The target was a bacterial four-helix bundle protein with the sequence: MVRDNVIKNKTFEFAKEIVYLYKVLVSKNEFVLSKQLLRAGTSIGANVRESEHAQSKADFIHKLSISLKEANETDYWLDLLFETNYLTNDEFQNVKDKNIEILRILTSIINTSKINNF

The starting design was an 81-residue minibinder with the sequence: MSEKEKRKELAKLLKKYGDRLLDLLEEEKATTDEAVSSIQELTEKVGNDPDLTPEELRKLGEERIKEIEEAAERRARRRRQ

The two are predicted to dock like this:
């Protein structure tokens, strides 16, 4: 009954992609922005998992809203790393598209949940 | 049925169809665009149409799921060829 499926799975798969991209950036001697990307990008799924333990609908919405904020921060770091030539177009676009997909799904779940909360 | 009871029933149906649409996405029977667009449509209808009945929402939700399942069948057939 608890939805632990599509968003949980997609954010975990995304976290693995972020770890891989972090390793690529380290191999290019980028050690500062890559840590920011790693923290933000892996926190998305961590907060989705925390929402499974929510004690109320308001708490659930709050936890997912934190995930959404981390996804927006991830988008910023990806853009910055691309615009400063640390990522190839293929490296950037693949991860960017997945982050946008996650943003859309999270927003959808949050908006639906807010209807249920009134 | 009171307005409060109607709103509770609509919220319950919205959760039901939202969950089913996300399940279709996880099963790869829906694309992200199909699932998210359908969820958005249902959510906006509940939020913006004060005359919406639970039966109308049920009909719309079932219609969107049927469309997604039929599109998934067409895609599966093309992959086998």
């Amino acid at each position: 009954m608890v939805r632990d499926n599509v968003i949980k799975n997609k954010t975990f798969e995304f976290a693995k992609e972020i770890v891989y991209l972090y390793k690529v950036l380290v191999s290019k001697n980028e050690f500062v922005l890559s840590k920011q990307l790693l923290r933000a990008g892996t926190s998305i799924g961590a907060n989705v998992r925390e929402s499974e333990h929510a004690q109320s609908k308001a708490d659930f919405i709050h936890k997912l809203s934190i995930s959404l904020k981390e996804a927006n921060e991830t988008d910023y770091w990806l853009d910055l790393l691309f615009e400063t030539n640390y990522l190839t177009n293929d490296e950037f676009q693949n991860v960017k598209d997945k982050n946008i997909e996650i943003l859309r799904i999270l927003t959808s779940i949050i908006n639906t949940s807010k209807i249920n909360n009134f | 049925m009171s307005e409060k009871e109607k709103r509770k029933e609509l919220a319950k149906l919205l959760k039901k169809y939202g969950d089913r649409l996300l399940d279709l996405l996880e099963e790869e029977k829906a694309t992200t665009d199909e699932a998210v667009s359908s969820i958005q449509e249902l959510t906006e209808k509940v939020g913006n149409d004060p005359d919406l009945t639970p039966e109308e929402l049920r009909k719309l939700g079932e219609e969107r799921i049927k469309e997604i399942e039929e599109a998934a069948e067409r895609r599966a057939r093309r992959r086998r060829q």

The site lay mainly along the target's C-terminal helix, from E101 to N116, and extended to the loop residue F118 and to the N-terminal stretch from R3 to K10. On binder helix 1, L14, L22 and L25 covered a largely nonpolar strip that included target V6, I105, I109, T112 and I115, while binder D19 and D23 formed salt bridges with target R3. Binder helix 2 ran along the target's C-terminal helix, from binder T32 at target E101 to binder V46 at target I115. All structures and binding outcomes described here were computed, and none was measured experimentally. Each mutant carried one replacement in the binder and was compared with the baseline, meaning the best design up to that point.

L22->I changed a helix 1 leucine that rested against target R3, V6 and I109. In essence, the replacement pushed predicted binding downward. The mutant could not be placed reliably on the target, so its contacts were unknown. Isoleucine is as large as leucine but branches closer to the backbone, which suggested that shape mattered here as well as hydrophobicity.

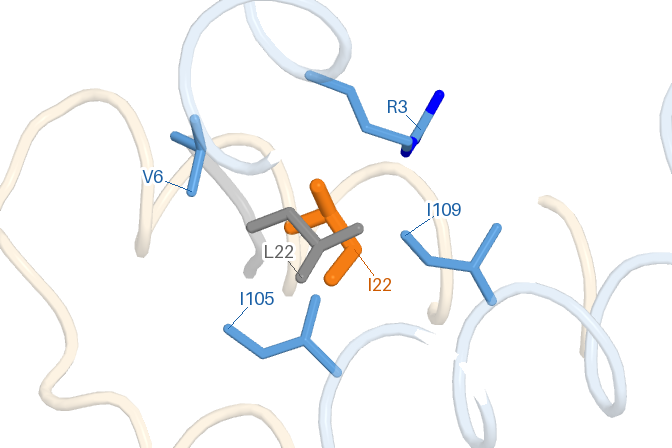
L22->I is shown with target R3, V6, I105 and I109, with the old side chain in gray, the new one in orange and target residues in blue. Dashes in these pictures mark polar contacts in a single prediction; a bond that most other predictions lack is treated as absent in the text.

D33->W put a bulky aromatic ring on helix 2, in place of an aspartate that formed a salt bridge with target R104. Here the replacement lowered computed binding, and the starting design remained the baseline. No dependable model of the complex emerged. Tryptophan can stack against arginine, but that possibility apparently did not make up for the lost charge pair.

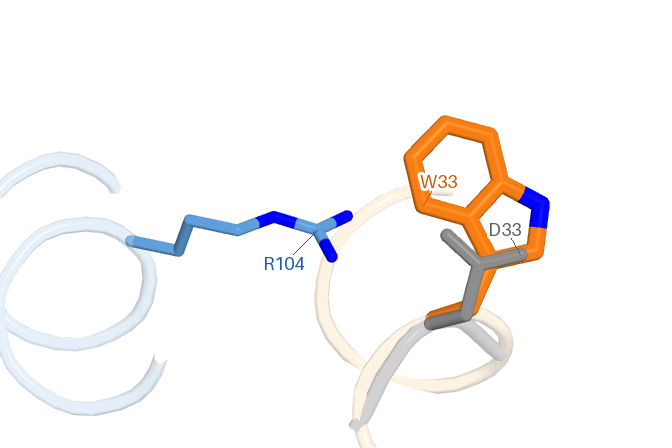
D33->W is shown beside target R104, with the mutant laid onto the earlier design's pose.

G47->K added a long side chain on helix 2, where glycine had only grazed target I115. Given this lysine, the binder was predicted to bind the target far better, and the mutant became the baseline. Binder K47 lay against target I115. Its methylene groups probably covered nonpolar surface that glycine had left open, and lysine's greater helix propensity may also have steadied helix 2.

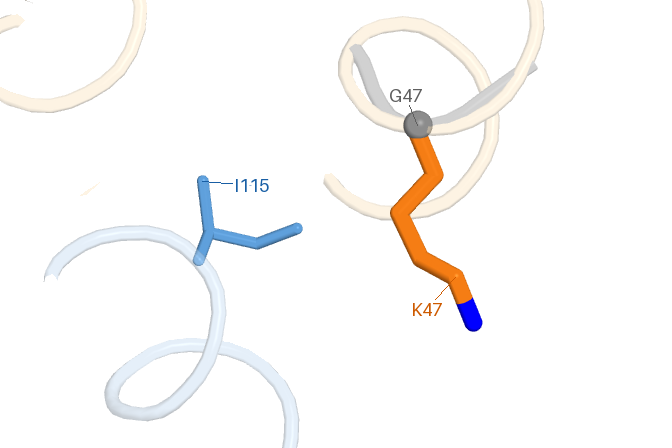
G47->K is shown with target I115.

K12->L exchanged a helix 1 lysine, in marginal contact with target N116, for a nonpolar residue. Once leucine was in the sequence, predicted affinity was lower, so K12 was kept. The leucine made no persistent contact with the target, and the interface offered little explanation. The loss of a charge, or exposure of a hydrophobic group to solvent, may have contributed.

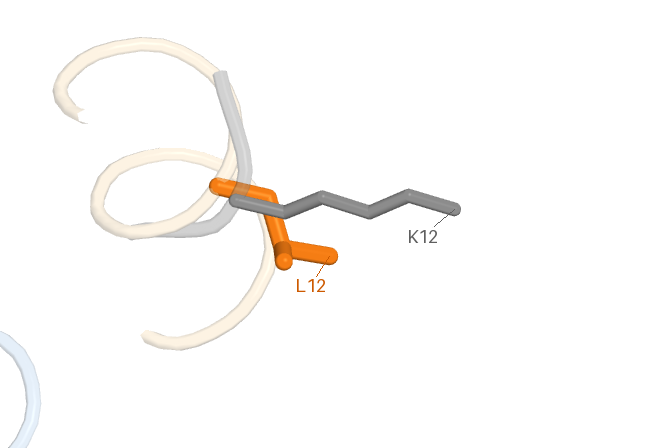
K12->L is shown with no target residue near enough to be drawn.

T43->A shortened a helix 2 threonine that hydrogen-bonded to target T112 and touched target I115. The predicted consequence was greatly weakened binding, and the mutant had no well-defined position on the target. Alanine favors helices, but it lacks the hydroxyl and the reach of threonine, so the lost polar and packing contacts were the likely cause.

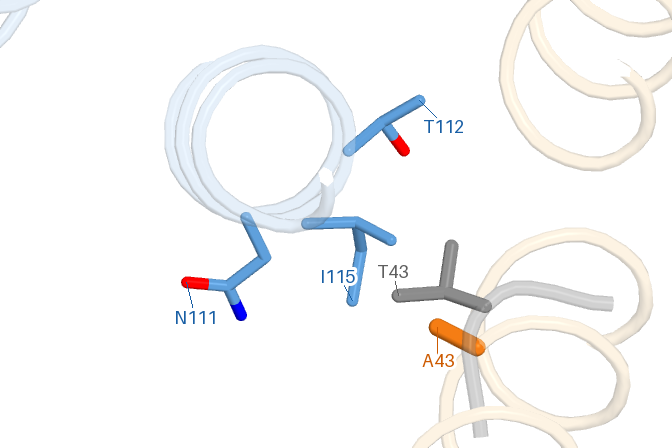
T43->A is shown with target N111, T112 and I115.

G18->R replaced a helix 1 glycine that had no lasting contact with the target. Toward this target, the mutant was a better predicted binder than the baseline, and R18 was carried forward together with K47. The arginine lay across target I109 and T112 and hydrogen-bonded to target T112, S113 and the backbone of I109. Binder T43 lost its hydrogen bond to target T112, but filling the space beside the glycine with a side chain able both to pack and to donate hydrogen bonds seemed to outweigh that loss.

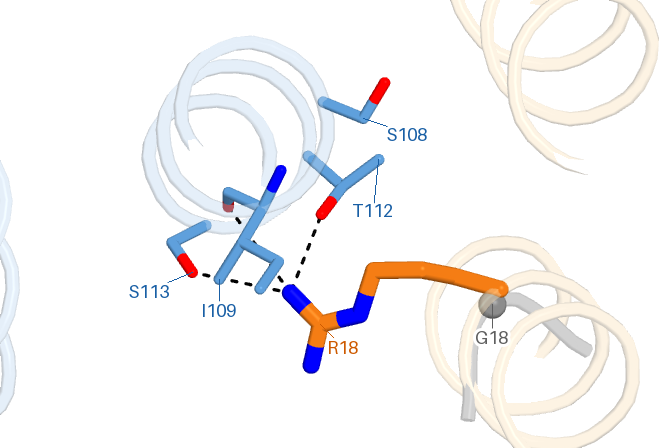
G18->R is shown with target S108, I109, T112 and S113.

L14->F enlarged a helix 1 leucine that sat against target T112 and I115. Put simply, the replacement drove modelled binding sharply downward. No trustworthy bound arrangement was found. Since the side chain remained hydrophobic, the likelier difficulty was fitting a broad, rigid ring into the space that leucine had occupied.

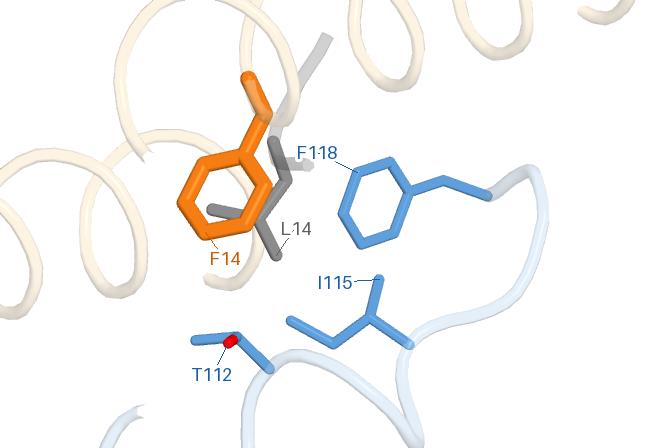
L14->F is shown with target T112, I115 and F118.

L14->R placed a flexible, charged side chain at the same position, where leucine met target T112 and I115. Here the replacement lowered predicted binding by a wide margin, and the placement of the binder was again uncertain. Burying a charge beside target I115 would probably have been costly. Together with the phenylalanine mutant, this pointed to a need for a medium-sized aliphatic residue at binder position 14.

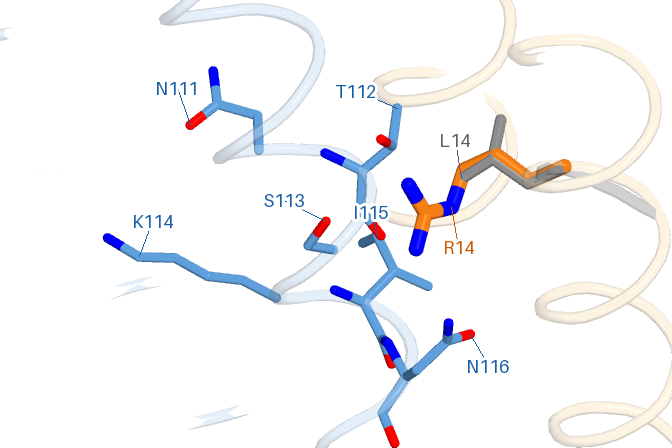
L14->R is shown with target residues N111 through N116, with the mutant laid onto the earlier design's pose.

R7->E reversed the charge of a helix 1 residue that leaned on target F118. With this glutamate, the binder was expected to bind the target far worse. The modelled complex was too uncertain for contacts to be assigned. Arginine's flat, positive head group suits the face of an aromatic ring, and a shorter, negative side chain presumably could not take its place.

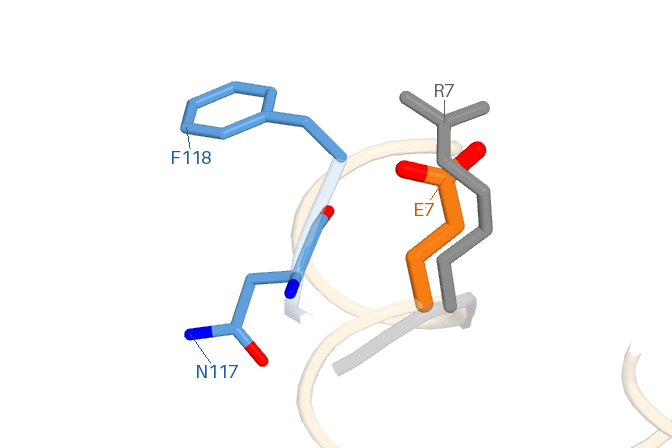
R7->E is shown with target N117 and F118.

R18->P replaced the helix 1 arginine that hydrogen-bonded to target T112, S113 and the I109 backbone and also lay over I109 and T112. Once proline was present, computed affinity was much lower, and R18 was retained. The proline still touched target T112 but made none of the hydrogen bonds. Lacking a backbone amide hydrogen, it may also have distorted the middle of helix 1.

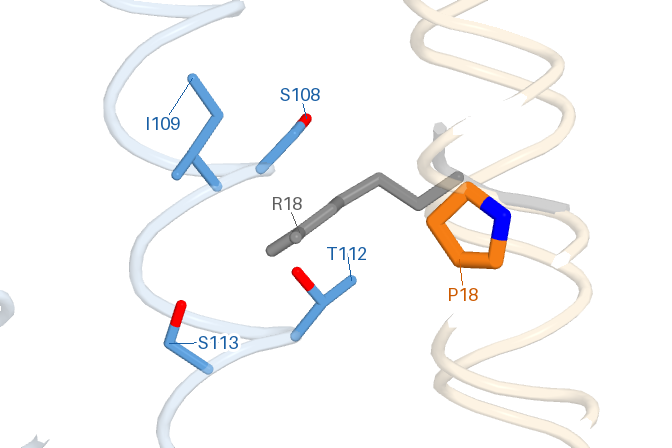
R18->P is shown with target S108, I109, T112 and S113.

A11->Q lengthened a small helix 1 residue that abutted target N116. The computed consequence was weakened binding. The glutamine touched target I115 and hydrogen-bonded to its backbone, and binder T43 gained contact with target T112, while the contact between position 11 and target N116 disappeared. These changes did not clearly explain the outcome, although the new hydrogen bond may not have repaid the cost of stripping water from the amide.

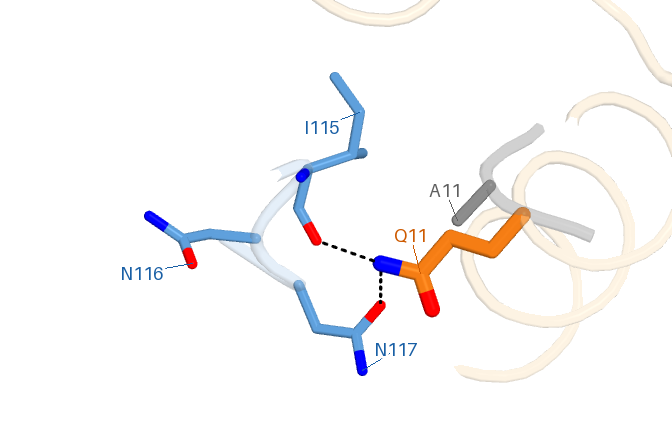
A11->Q is shown with target I115, N116 and N117.

R7->G removed the helix 1 side chain that lay against target F118. With regard to the target, this mutant was a far worse predicted binder than the baseline. It docked in a different arrangement, with the backbone of binder G7 hydrogen-bonded to target H53. Both replacements at position 7 were thus consistent with arginine helping to hold this end of the binder in place, and glycine may also have loosened the helix.

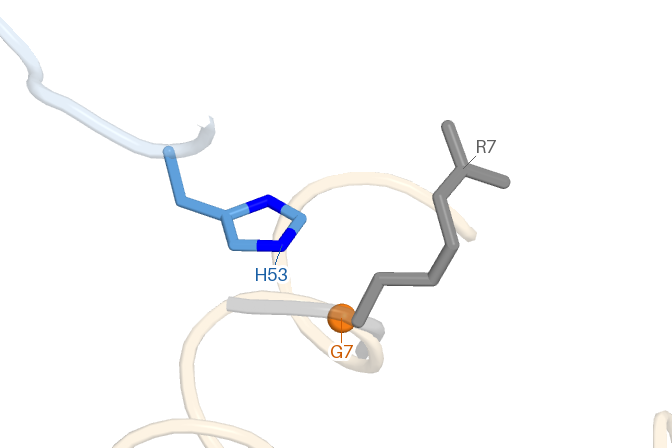
R7->G is shown with target H53, with the old binder laid onto the new pose.

D19->Q neutralized a helix 1 aspartate that lay against target R3 and formed a salt bridge with it. In short, the replacement sent predicted binding steeply downward. No reliable binding geometry was obtained. Glutamine can accept hydrogen bonds from arginine but offers no opposing charge, which suggested that the acid itself was important.

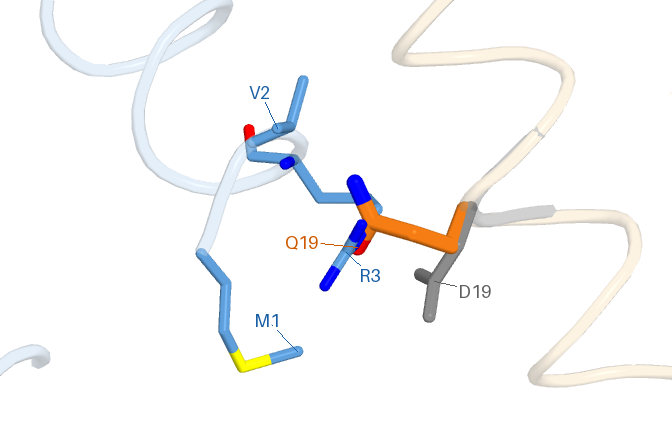
D19->Q is shown with target M1, V2 and R3, with the mutant laid onto the earlier design's pose.

K47->M swapped the helix 2 lysine resting on target I115 for an uncharged residue of similar length. Here the replacement lowered modelled binding greatly, so K47 stayed. Methionine also lay against target I115, and the contacts therefore did not account for the difference. Lysine's advantage over both glycine and methionine may have involved its charge or its compatibility with solvent, beyond packing alone.

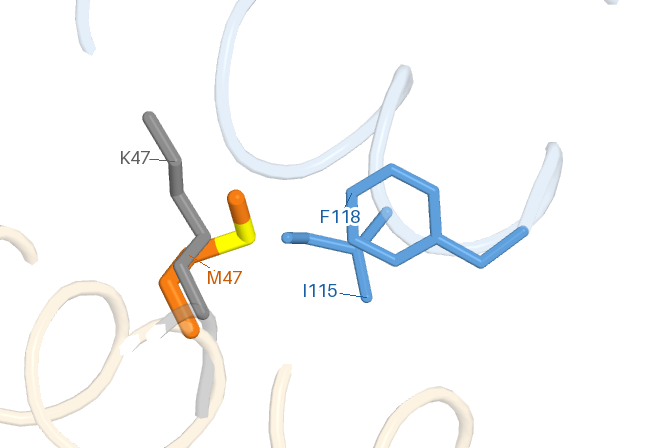
K47->M is shown with target I115 and F118.

L22->R introduced a positive charge on helix 1, where leucine contacted target R3, V6 and I109. Given this arginine, the binder was predicted to bind the target much more weakly, and no clear docking position emerged. The charge would probably have faced nonpolar side chains and been repelled by target R3. As isoleucine had also fared worse, the position appeared to favor both the shape and the hydrophobicity of leucine.

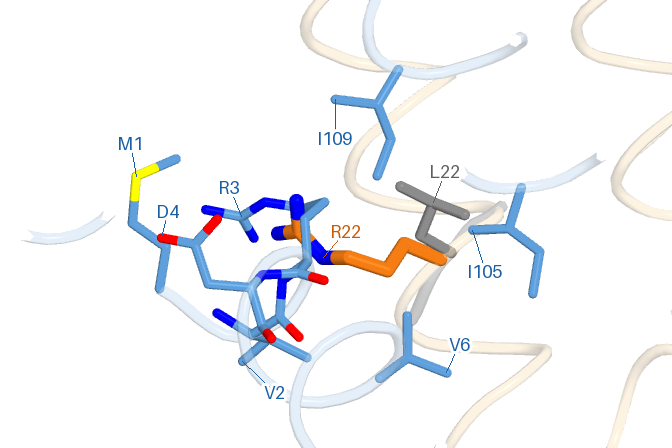
L22->R is shown with target residues including R3, V6, I105 and I109, with the mutant laid onto the earlier design's pose.

D33->Q substituted a neutral amide for the helix 2 aspartate paired with target R104. Once glutamine was in the sequence, expected affinity was far lower. The complex could not be modelled with confidence. Both an aromatic and a polar replacement had now reduced predicted binding at this position, and loss of the salt bridge was the simplest shared explanation.

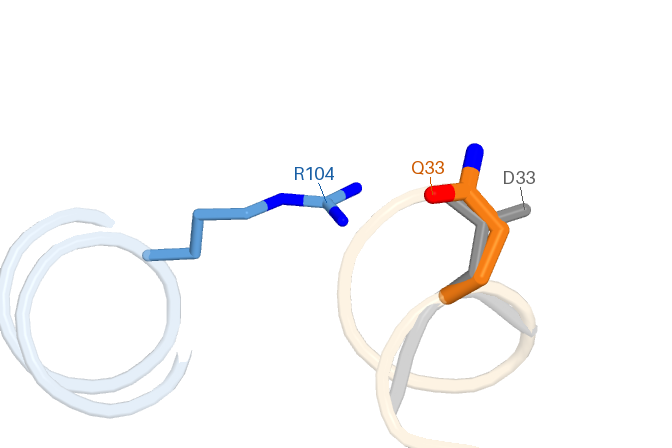
D33->Q is shown beside target R104, with the mutant laid onto the earlier design's pose.

K15->R exchanged one positive residue for another on helix 1, where lysine had made no consistent contact with the target. The predicted consequence was strengthened binding, and the mutant became the baseline. Binder R15 lay near the like-charged target K57, and binder R18 lost its hydrogen bond to the backbone of target I109. Neither change would ordinarily be favorable, so the contacts left the gain unexplained.

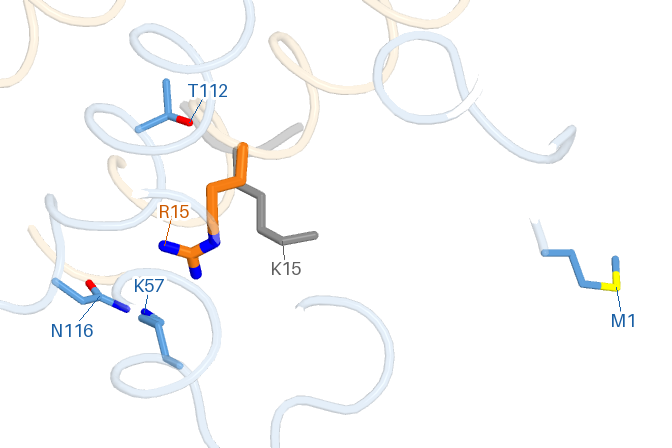
K15->R is shown with target M1, K57, T112 and N116.

The best design overall combined G47->K, G18->R and K15->R. Its interface was modelled with confidence, and it was predicted to bind far better than the starting design. Its sequence was: MSEKEKRKELAKLLRKYRDRLLDLLEEEKATTDEAVSSIQELTEKVKNDPDLTPEELRKLGEERIKEIEEAAERRARRRRQ

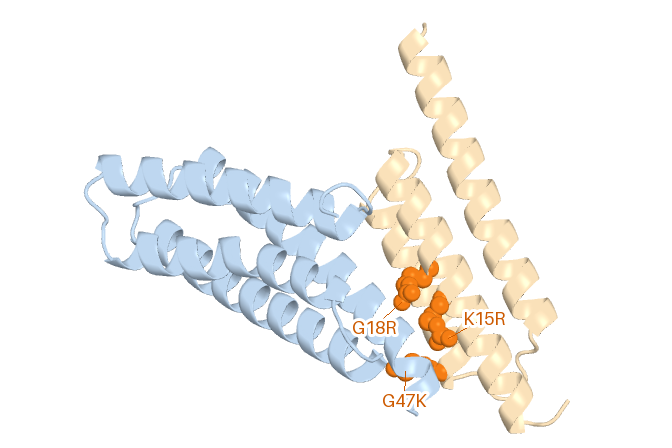
The final complex is shown with the target in pale blue, the binder in pale orange and the side chains introduced by K15->R, G18->R and G47->K as orange spheres.

The predictions favored a binder that covered the target's nonpolar strip with aliphatic side chains: binder L14 against target T112 and I115, L22 against target V6 and I109, and L25 and V36 against target I105. They also favored a small alanine at binder position 11, an arginine at position 18 that hydrogen-bonded to target T112 and S113, and a lysine at position 47 over target I115. At the edge of the site, they favored an acid at binder position 33 opposite target R104. Binder E26 and T32 added hydrogen bonds to target N9 and E101, respectively, and binder I39 met target S108, although these positions, like 25 and 36, were never varied.

Lysine at binder position 12 and arginine at position 15 were preferred for reasons that the contacts did not reveal. Binder R7, D19 and T43 were also favored over their replacements, even though their earlier contacts with the target did not appear in the final interface. The predictions argued against altering the shape of binder leucines 14 and 22 or putting a charge there, neutralizing binder D19 or D33, and placing proline at position 18 or glycine at position 7. Nor did they reward added hydrophobicity as such, since each of the mutants K12->L, D33->W and K47->M had lower predicted binding than its baseline.